# Side-chain substitutions in a minibinder against RsfS

Target, ribosomal silencing factor RsfS from Lachnospiraceae: MEEARLMIETAYKALTDKKASEVTVIDIHDVSTIADYFIITNGENSPHVHALVENVQEQMYKAGFACKSVEGFRSANWVLLDYGDIVVNVFSKEDRRFYDLERIWRDGKVISDLSEL

Starting minibinder, 72 residues: SEEEEREEENRKILPLLVFLSKLRYRRLRRRGVKLPPEALAVRVVREIAARLEGAPPEVIEAAKAEMIRIVQ

The site on RsfS had a hydrophobic middle, including Ile34, Trp78, Leu80, Tyr99, Ile104 and Trp105, bordered by the acidic Asp36, Glu71, Asp82, Asp85, Asp95 and Asp107. The binder laid its first helix across this surface, with a smaller contribution from its second helix and the loop after it.

All structures and binding changes here were computed from modelled complexes, and none was measured. Each mutant was made from, and compared with, the best design up to that point, called the reference.

## 1. Arg51Ala

Replacing Arg51 in the binder's second helix with alanine reduced predicted binding. The arginine had hydrogen-bonded to the backbone of target Val31 and Ile104, rested against Ile104 and Trp105, and formed a salt bridge with Asp107. A methyl group offers neither that reach nor that charge, which probably explains why the mutant could not be placed reliably on the target. The starting design remained the reference.

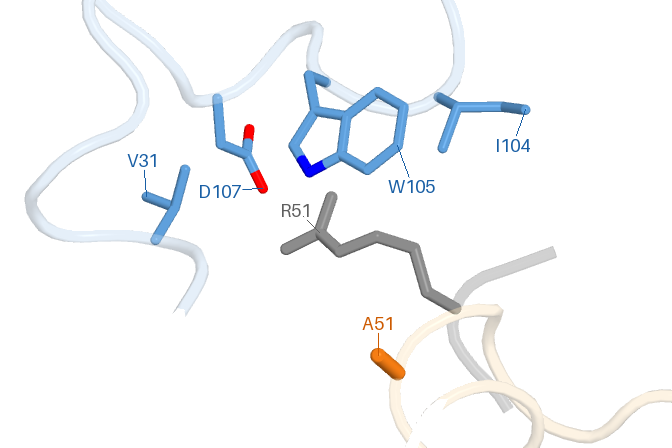
Arg51Ala with target Val31, Ile104, Trp105 and Asp107, showing the old side chain in gray, the new one in orange and target residues in blue. The close-ups each come from a single predicted structure, whose polar contacts are dashed; the discussion ignores those that don't recur across predictions.

## 2. Lys22Arg

Predicted binding was essentially unchanged by Lys22Arg in the first helix. The lysine had leaned on target Glu71 and paired with its charge, and arginine kept just the salt bridge. Either basic residue seemed adequate here, and the lysine stayed.

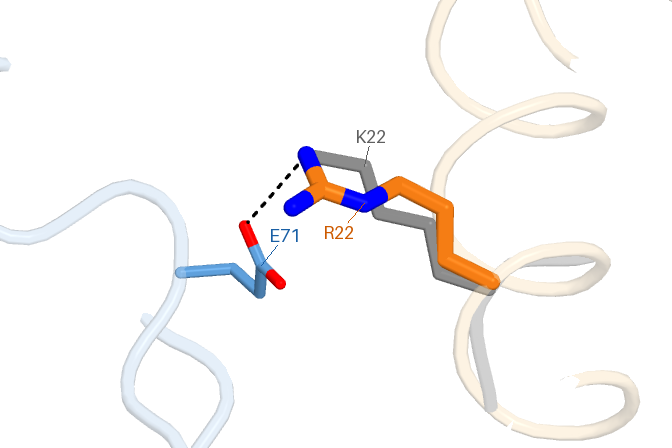
Lys22Arg beside target Glu71.

## 3. Leu20Glu

Leu20Glu, in the middle of the first helix, gave lower predicted affinity and was dropped. Leucine had sat against target Ile34 and Trp105, whereas the glutamate mutant had no dependable binding pose. The likely cost was putting a carboxylate among nonpolar side chains, where it would lose water without gaining a counter-charge.

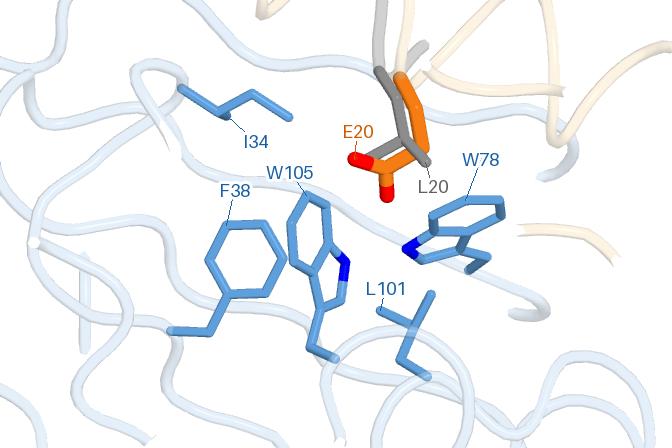
Leu20Glu among target Ile34, Phe38, Trp78, Leu101 and Trp105.

## 4. Arg31Phe

Arg31Phe, at the end of the first helix, made no appreciable difference to predicted binding. Neither side chain held a consistent contact with RsfS, so the ring apparently had nothing to bury itself against. Elsewhere, target Ile34 gained contact with binder Arg24 and lost it with binder Leu20. The reference stayed as it was.

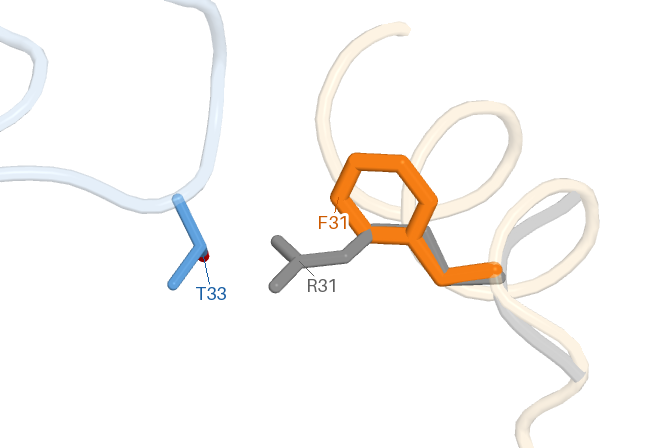
Arg31Phe with target Thr33.

## 5. Arg27Glu

Reversing a first-helix charge with Arg27Glu reduced predicted binding. Arg27 had formed salt bridges with target Asp36 and Asp85, lain against Ile34 and Ala35, and hydrogen-bonded to the Thr33 backbone. The mutant's placement was too uncertain to read contacts from, but repulsion between glutamate and those aspartates is a reasonable inference. Arginine was retained.

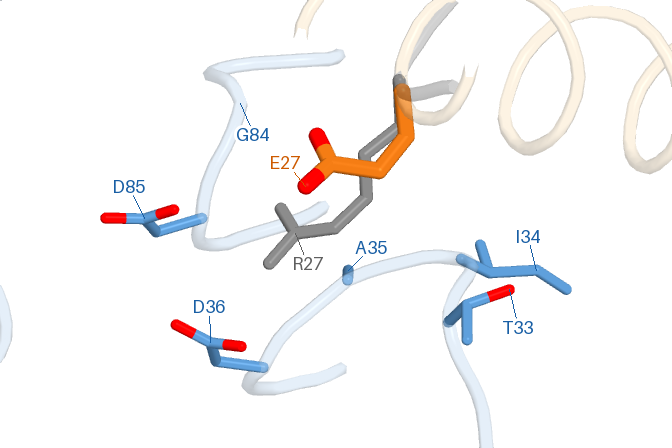
Arg27Glu, overlaid on the earlier design's pose, with target Thr33, Ile34, Ala35, Asp36 and Asp85.

## 6. Phe19Trp

Phe19Trp in the first helix greatly improved predicted binding and became the reference. Phenylalanine had touched target Glu71, Trp78 and Leu80. Tryptophan kept Glu71 and Trp78 and reached Gly72, although Leu80 dropped out in this model. Its longer reach, perhaps helped by a polar NH, may suit this boundary between hydrophobic and acidic surface.

Other contacts shifted too. Binder Leu20 traded target Ile34 for Trp78, and target Glu71 lost its packing with binder Lys22 and its salt bridge with binder Arg26. Binder Glu8 also came near the similarly charged target Glu94. The predicted gain came despite these apparent costs.

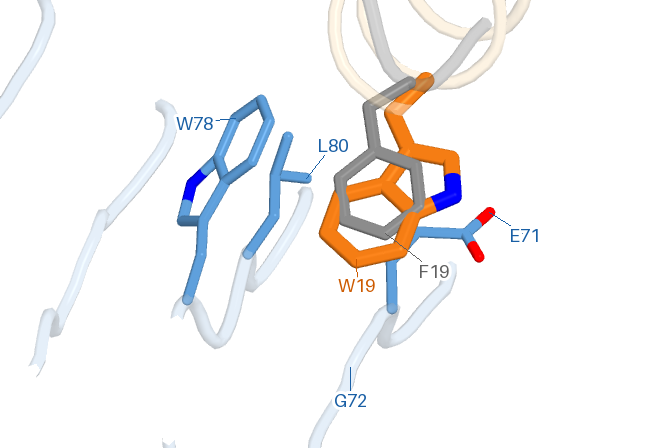
Phe19Trp with target Glu71, Gly72, Trp78 and Leu80.

## 7. Leu52Phe

Predicted affinity was much lower with Leu52Phe, in the loop after the second helix, so leucine stayed. Both residues contacted target Ile104, and binder Arg26 even recovered its salt bridge to target Glu71. The contacts do not explain this loss.

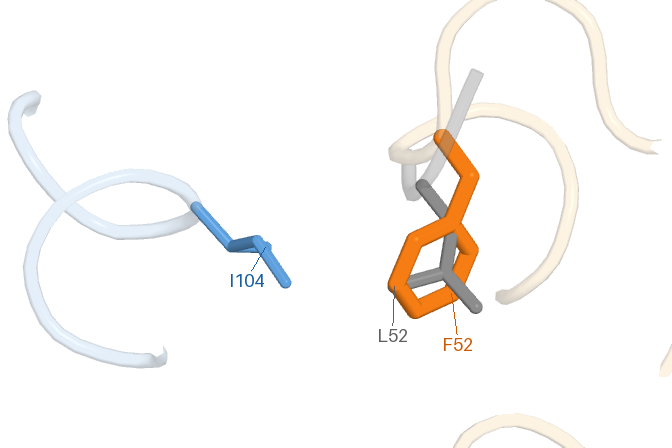
Leu52Phe beside target Ile104.

## 8. Leu16Phe

Leu16Phe in the first helix gave higher predicted affinity. Leucine had reached target Trp78 and Tyr99, and phenylalanine kept those while extending to Leu101, Ile104 and Trp105. The broad ring probably filled this aromatic and aliphatic hollow more completely. The new reference carried both Phe16 and Trp19.

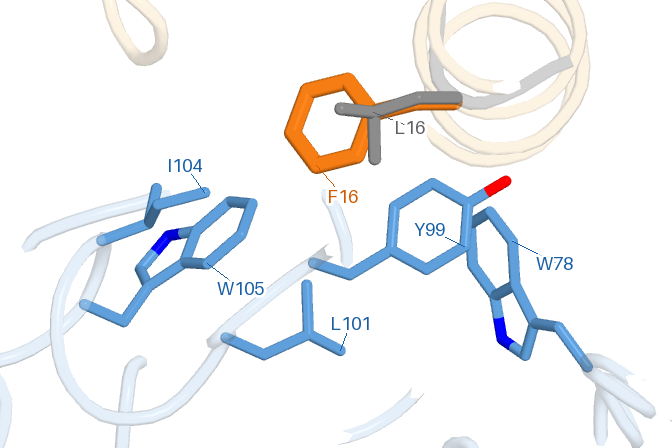
Leu16Phe among target Trp78, Tyr99, Leu101, Ile104 and Trp105.

## 9. Arg27Gln

Arg27Gln sharply reduced predicted binding and was not kept. In the reference, the arginine still lay against target Ile34 and Ala35 and bridged to Asp36 and Asp85. With glutamine, no trustworthy pose emerged. Because a neutral replacement also did badly, repulsion cannot be the whole story at this position, and the interactions of arginine itself appear to matter.

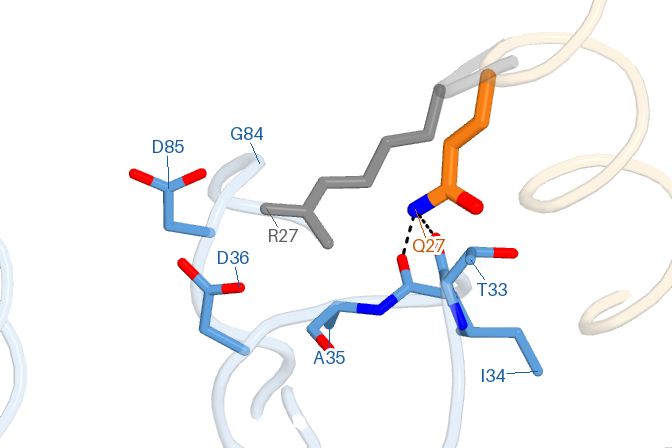
Arg27Gln with target Thr33, Ile34, Ala35, Asp36 and Asp85.

## 10. Arg51Lys

With Arg51Lys, predicted affinity was far lower. Lysine kept only the contact with target Trp105, losing the Asp107 salt bridge, the packing against Ile104 and the hydrogen bonds to the Val31 and Ile104 backbone. Binder Phe16 also lost touch with target Trp105.

Together with the alanine result, this suggests that the position needs the guanidinium group, which can donate hydrogen bonds in several directions from a broad, flat tip. Positive charge alone was not enough, and Arg51 stayed.

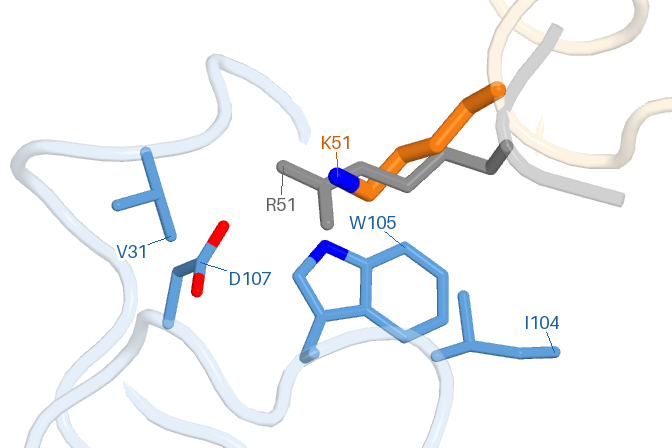
Arg51Lys with target Val31, Ile104, Trp105 and Asp107.

## 11. Leu20Ala

Leu20Ala caused a large reduction in predicted binding and was discarded. The reference leucine nestled against target Trp78 and Trp105, while the alanine mutant could not be positioned with any certainty. Alanine adds no charge, so lost hydrophobic bulk is the simplest explanation, and it may have contributed to the glutamate result as well.

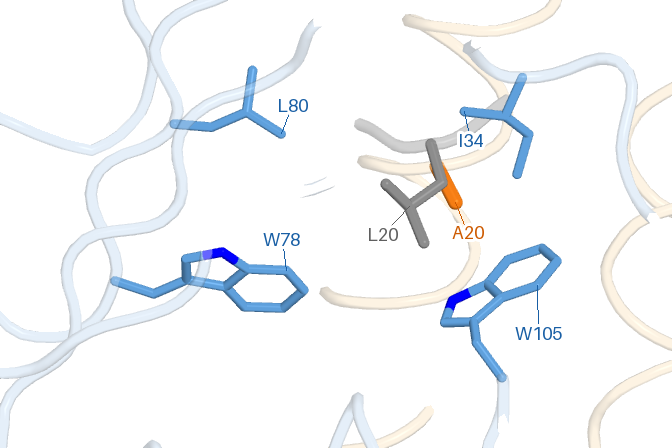
Leu20Ala among target Ile34, Trp78, Leu80 and Trp105.

## 12. Pro15Arg

Predicted binding improved with Pro15Arg in the first helix. Proline had only grazed target Trp78 and Tyr99, whereas arginine lay against Trp78 and hydrogen-bonded to Tyr99. Farther along, binder Arg24 and Arg30 gained contact with target Thr33 and Lys68, respectively, while binder Lys12 lost a salt bridge to target Glu94.

Arginine often sits well against aromatic rings, and removing a proline may also have eased the helix. This mutant could not separate those effects. Arg15 joined Phe16 and Trp19 in the reference.

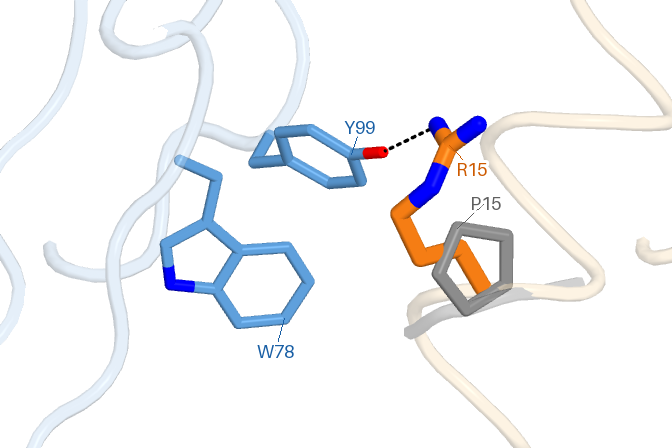
Pro15Arg beside target Trp78 and Tyr99.

## 13. Leu28Phe

Leu28Phe, late in the first helix, left predicted binding about the same and was not carried forward. Leucine had just brushed target Thr33, and phenylalanine found no lasting partner, although binder Lys12 regained its salt bridge with target Glu94. As at binder position 31, a ring outside the contact surface seemed to add nothing.

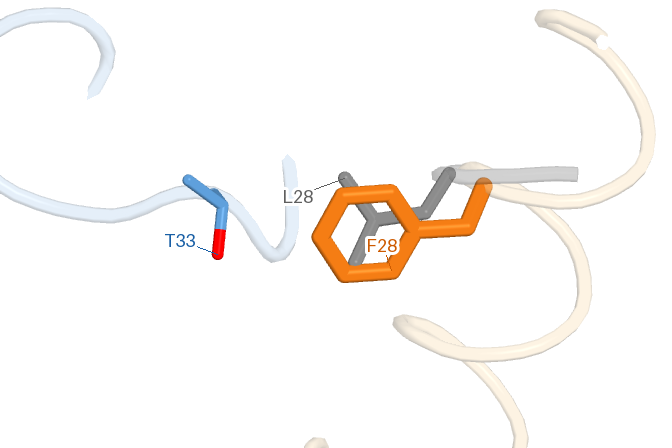
Leu28Phe with target Thr33.

## 14. Trp19Arg

Predicted affinity held roughly level with Trp19Arg. In the current reference, tryptophan touched target Glu71, Gly72, Trp78 and Leu80. Arginine kept all but Gly72 and added a hydrogen bond to the Trp78 backbone. Binder Arg15 lost its hydrogen bond to target Tyr99, while binder Lys12 paired with target Glu94 and binder Arg27 bonded to the target's Thr33 backbone.

The earlier gain at position 19 therefore probably did not depend on aromaticity. Tryptophan and arginine both offer reach, a flat surface and a hydrogen-bond donor, though arginine was never compared directly with phenylalanine. Trp19 remained in the reference.

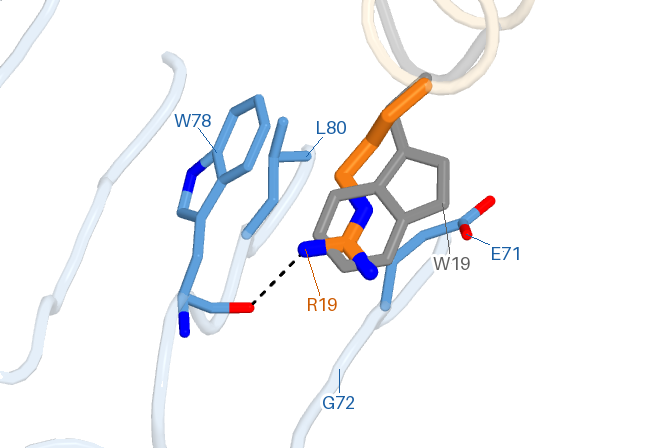
Trp19Arg with target Glu71, Gly72, Trp78 and Leu80.

## 15. Arg30Gln

Arg30Gln, near the end of the first helix, left predicted binding effectively unchanged. Arginine had touched target Lys68, bringing like charges together, and glutamine made no persistent contact. Relief of repulsion may have offset the lost packing, or neither mattered much. Binder Arg26 meanwhile exchanged a hydrogen bond to target Ser69 for a salt bridge with Asp82. The substitution was not adopted.

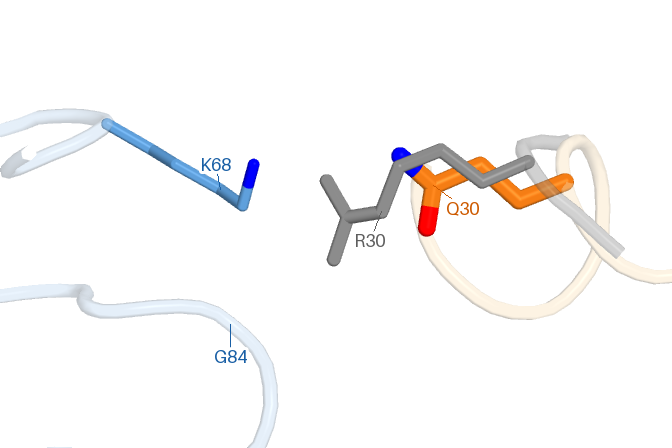
Arg30Gln with target Lys68 and Gly84.

## 16. Leu20Tyr

Leu20Tyr had about the same predicted affinity as the reference, which kept its leucine. That leucine contacted target Ile34, Trp78 and Trp105. Tyrosine kept these, added Phe38, Leu80 and Leu101, and hydrogen-bonded to Asn89. The pocket evidently had room in the model, but the contacts do not explain the lack of a gain. One possibility is that burying the hydroxyl cost as much as the extra packing returned.

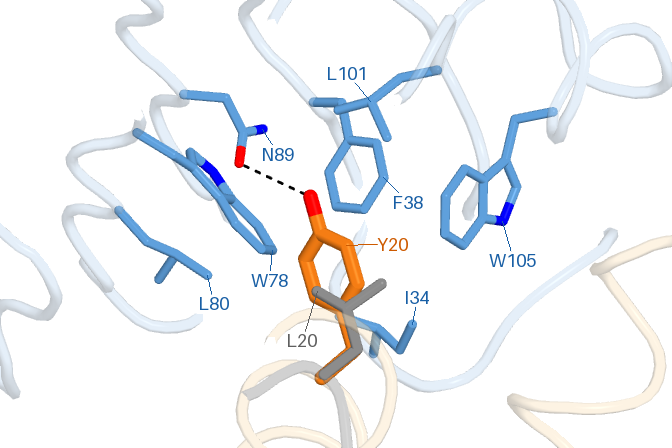
Leu20Tyr among target Ile34, Phe38, Trp78, Leu80, Asn89, Leu101 and Trp105.

## The final design and what RsfS wants from a binder

The best design was mutant 12, combining Pro15Arg, Leu16Phe and Phe19Trp. Its predicted affinity was far higher than that of the starting design, and its interface was modelled with confidence.

Final sequence: SEEEEREEENRKILRFLVWLSKLRYRRLRRRGVKLPPEALAVRVVREIAARLEGAPPEVIEAAKAEMIRIVQ

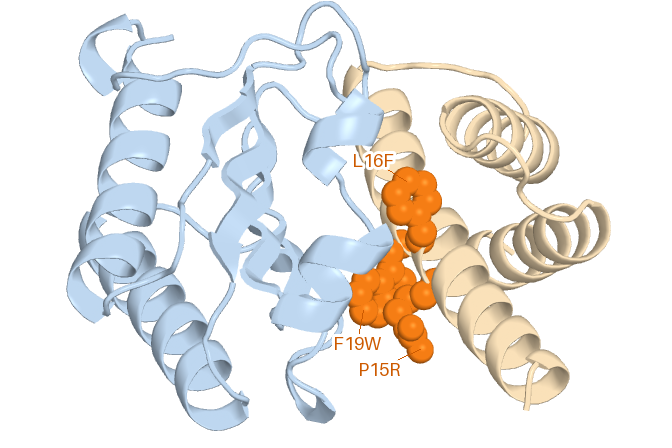
The final complex, with RsfS in pale blue, the binder in pale orange and the side chains from Pro15Arg, Leu16Phe and Phe19Trp as orange spheres.

The predictions favored a helix that covered the area around target Trp78 with large side chains. Binder position 16 preferred phenylalanine to leucine, and position 15 preferred arginine to proline. Position 19 did much better with tryptophan than phenylalanine, and arginine served about as well as tryptophan. Position 20 needed hydrophobic bulk, accepting leucine or tyrosine but not alanine or glutamate.

At the acidic border, the predictions favored keeping binder Arg27 against target Asp36 and Asp85, and binder Arg51 against target Asp107 and the nearby backbone. Binder Lys12, Leu23 and Ile48 also held their contacts in both the starting and final designs, but were never varied.

The changes to avoid were neutralizing or reversing binder Arg27, replacing Arg51 even with lysine, shrinking Leu20 or making it acidic, and putting phenylalanine at position 52. The substitutions tried at peripheral binder positions 22, 28, 30 and 31 made little difference, and every predicted gain came from positions facing target Trp78 and its neighbors.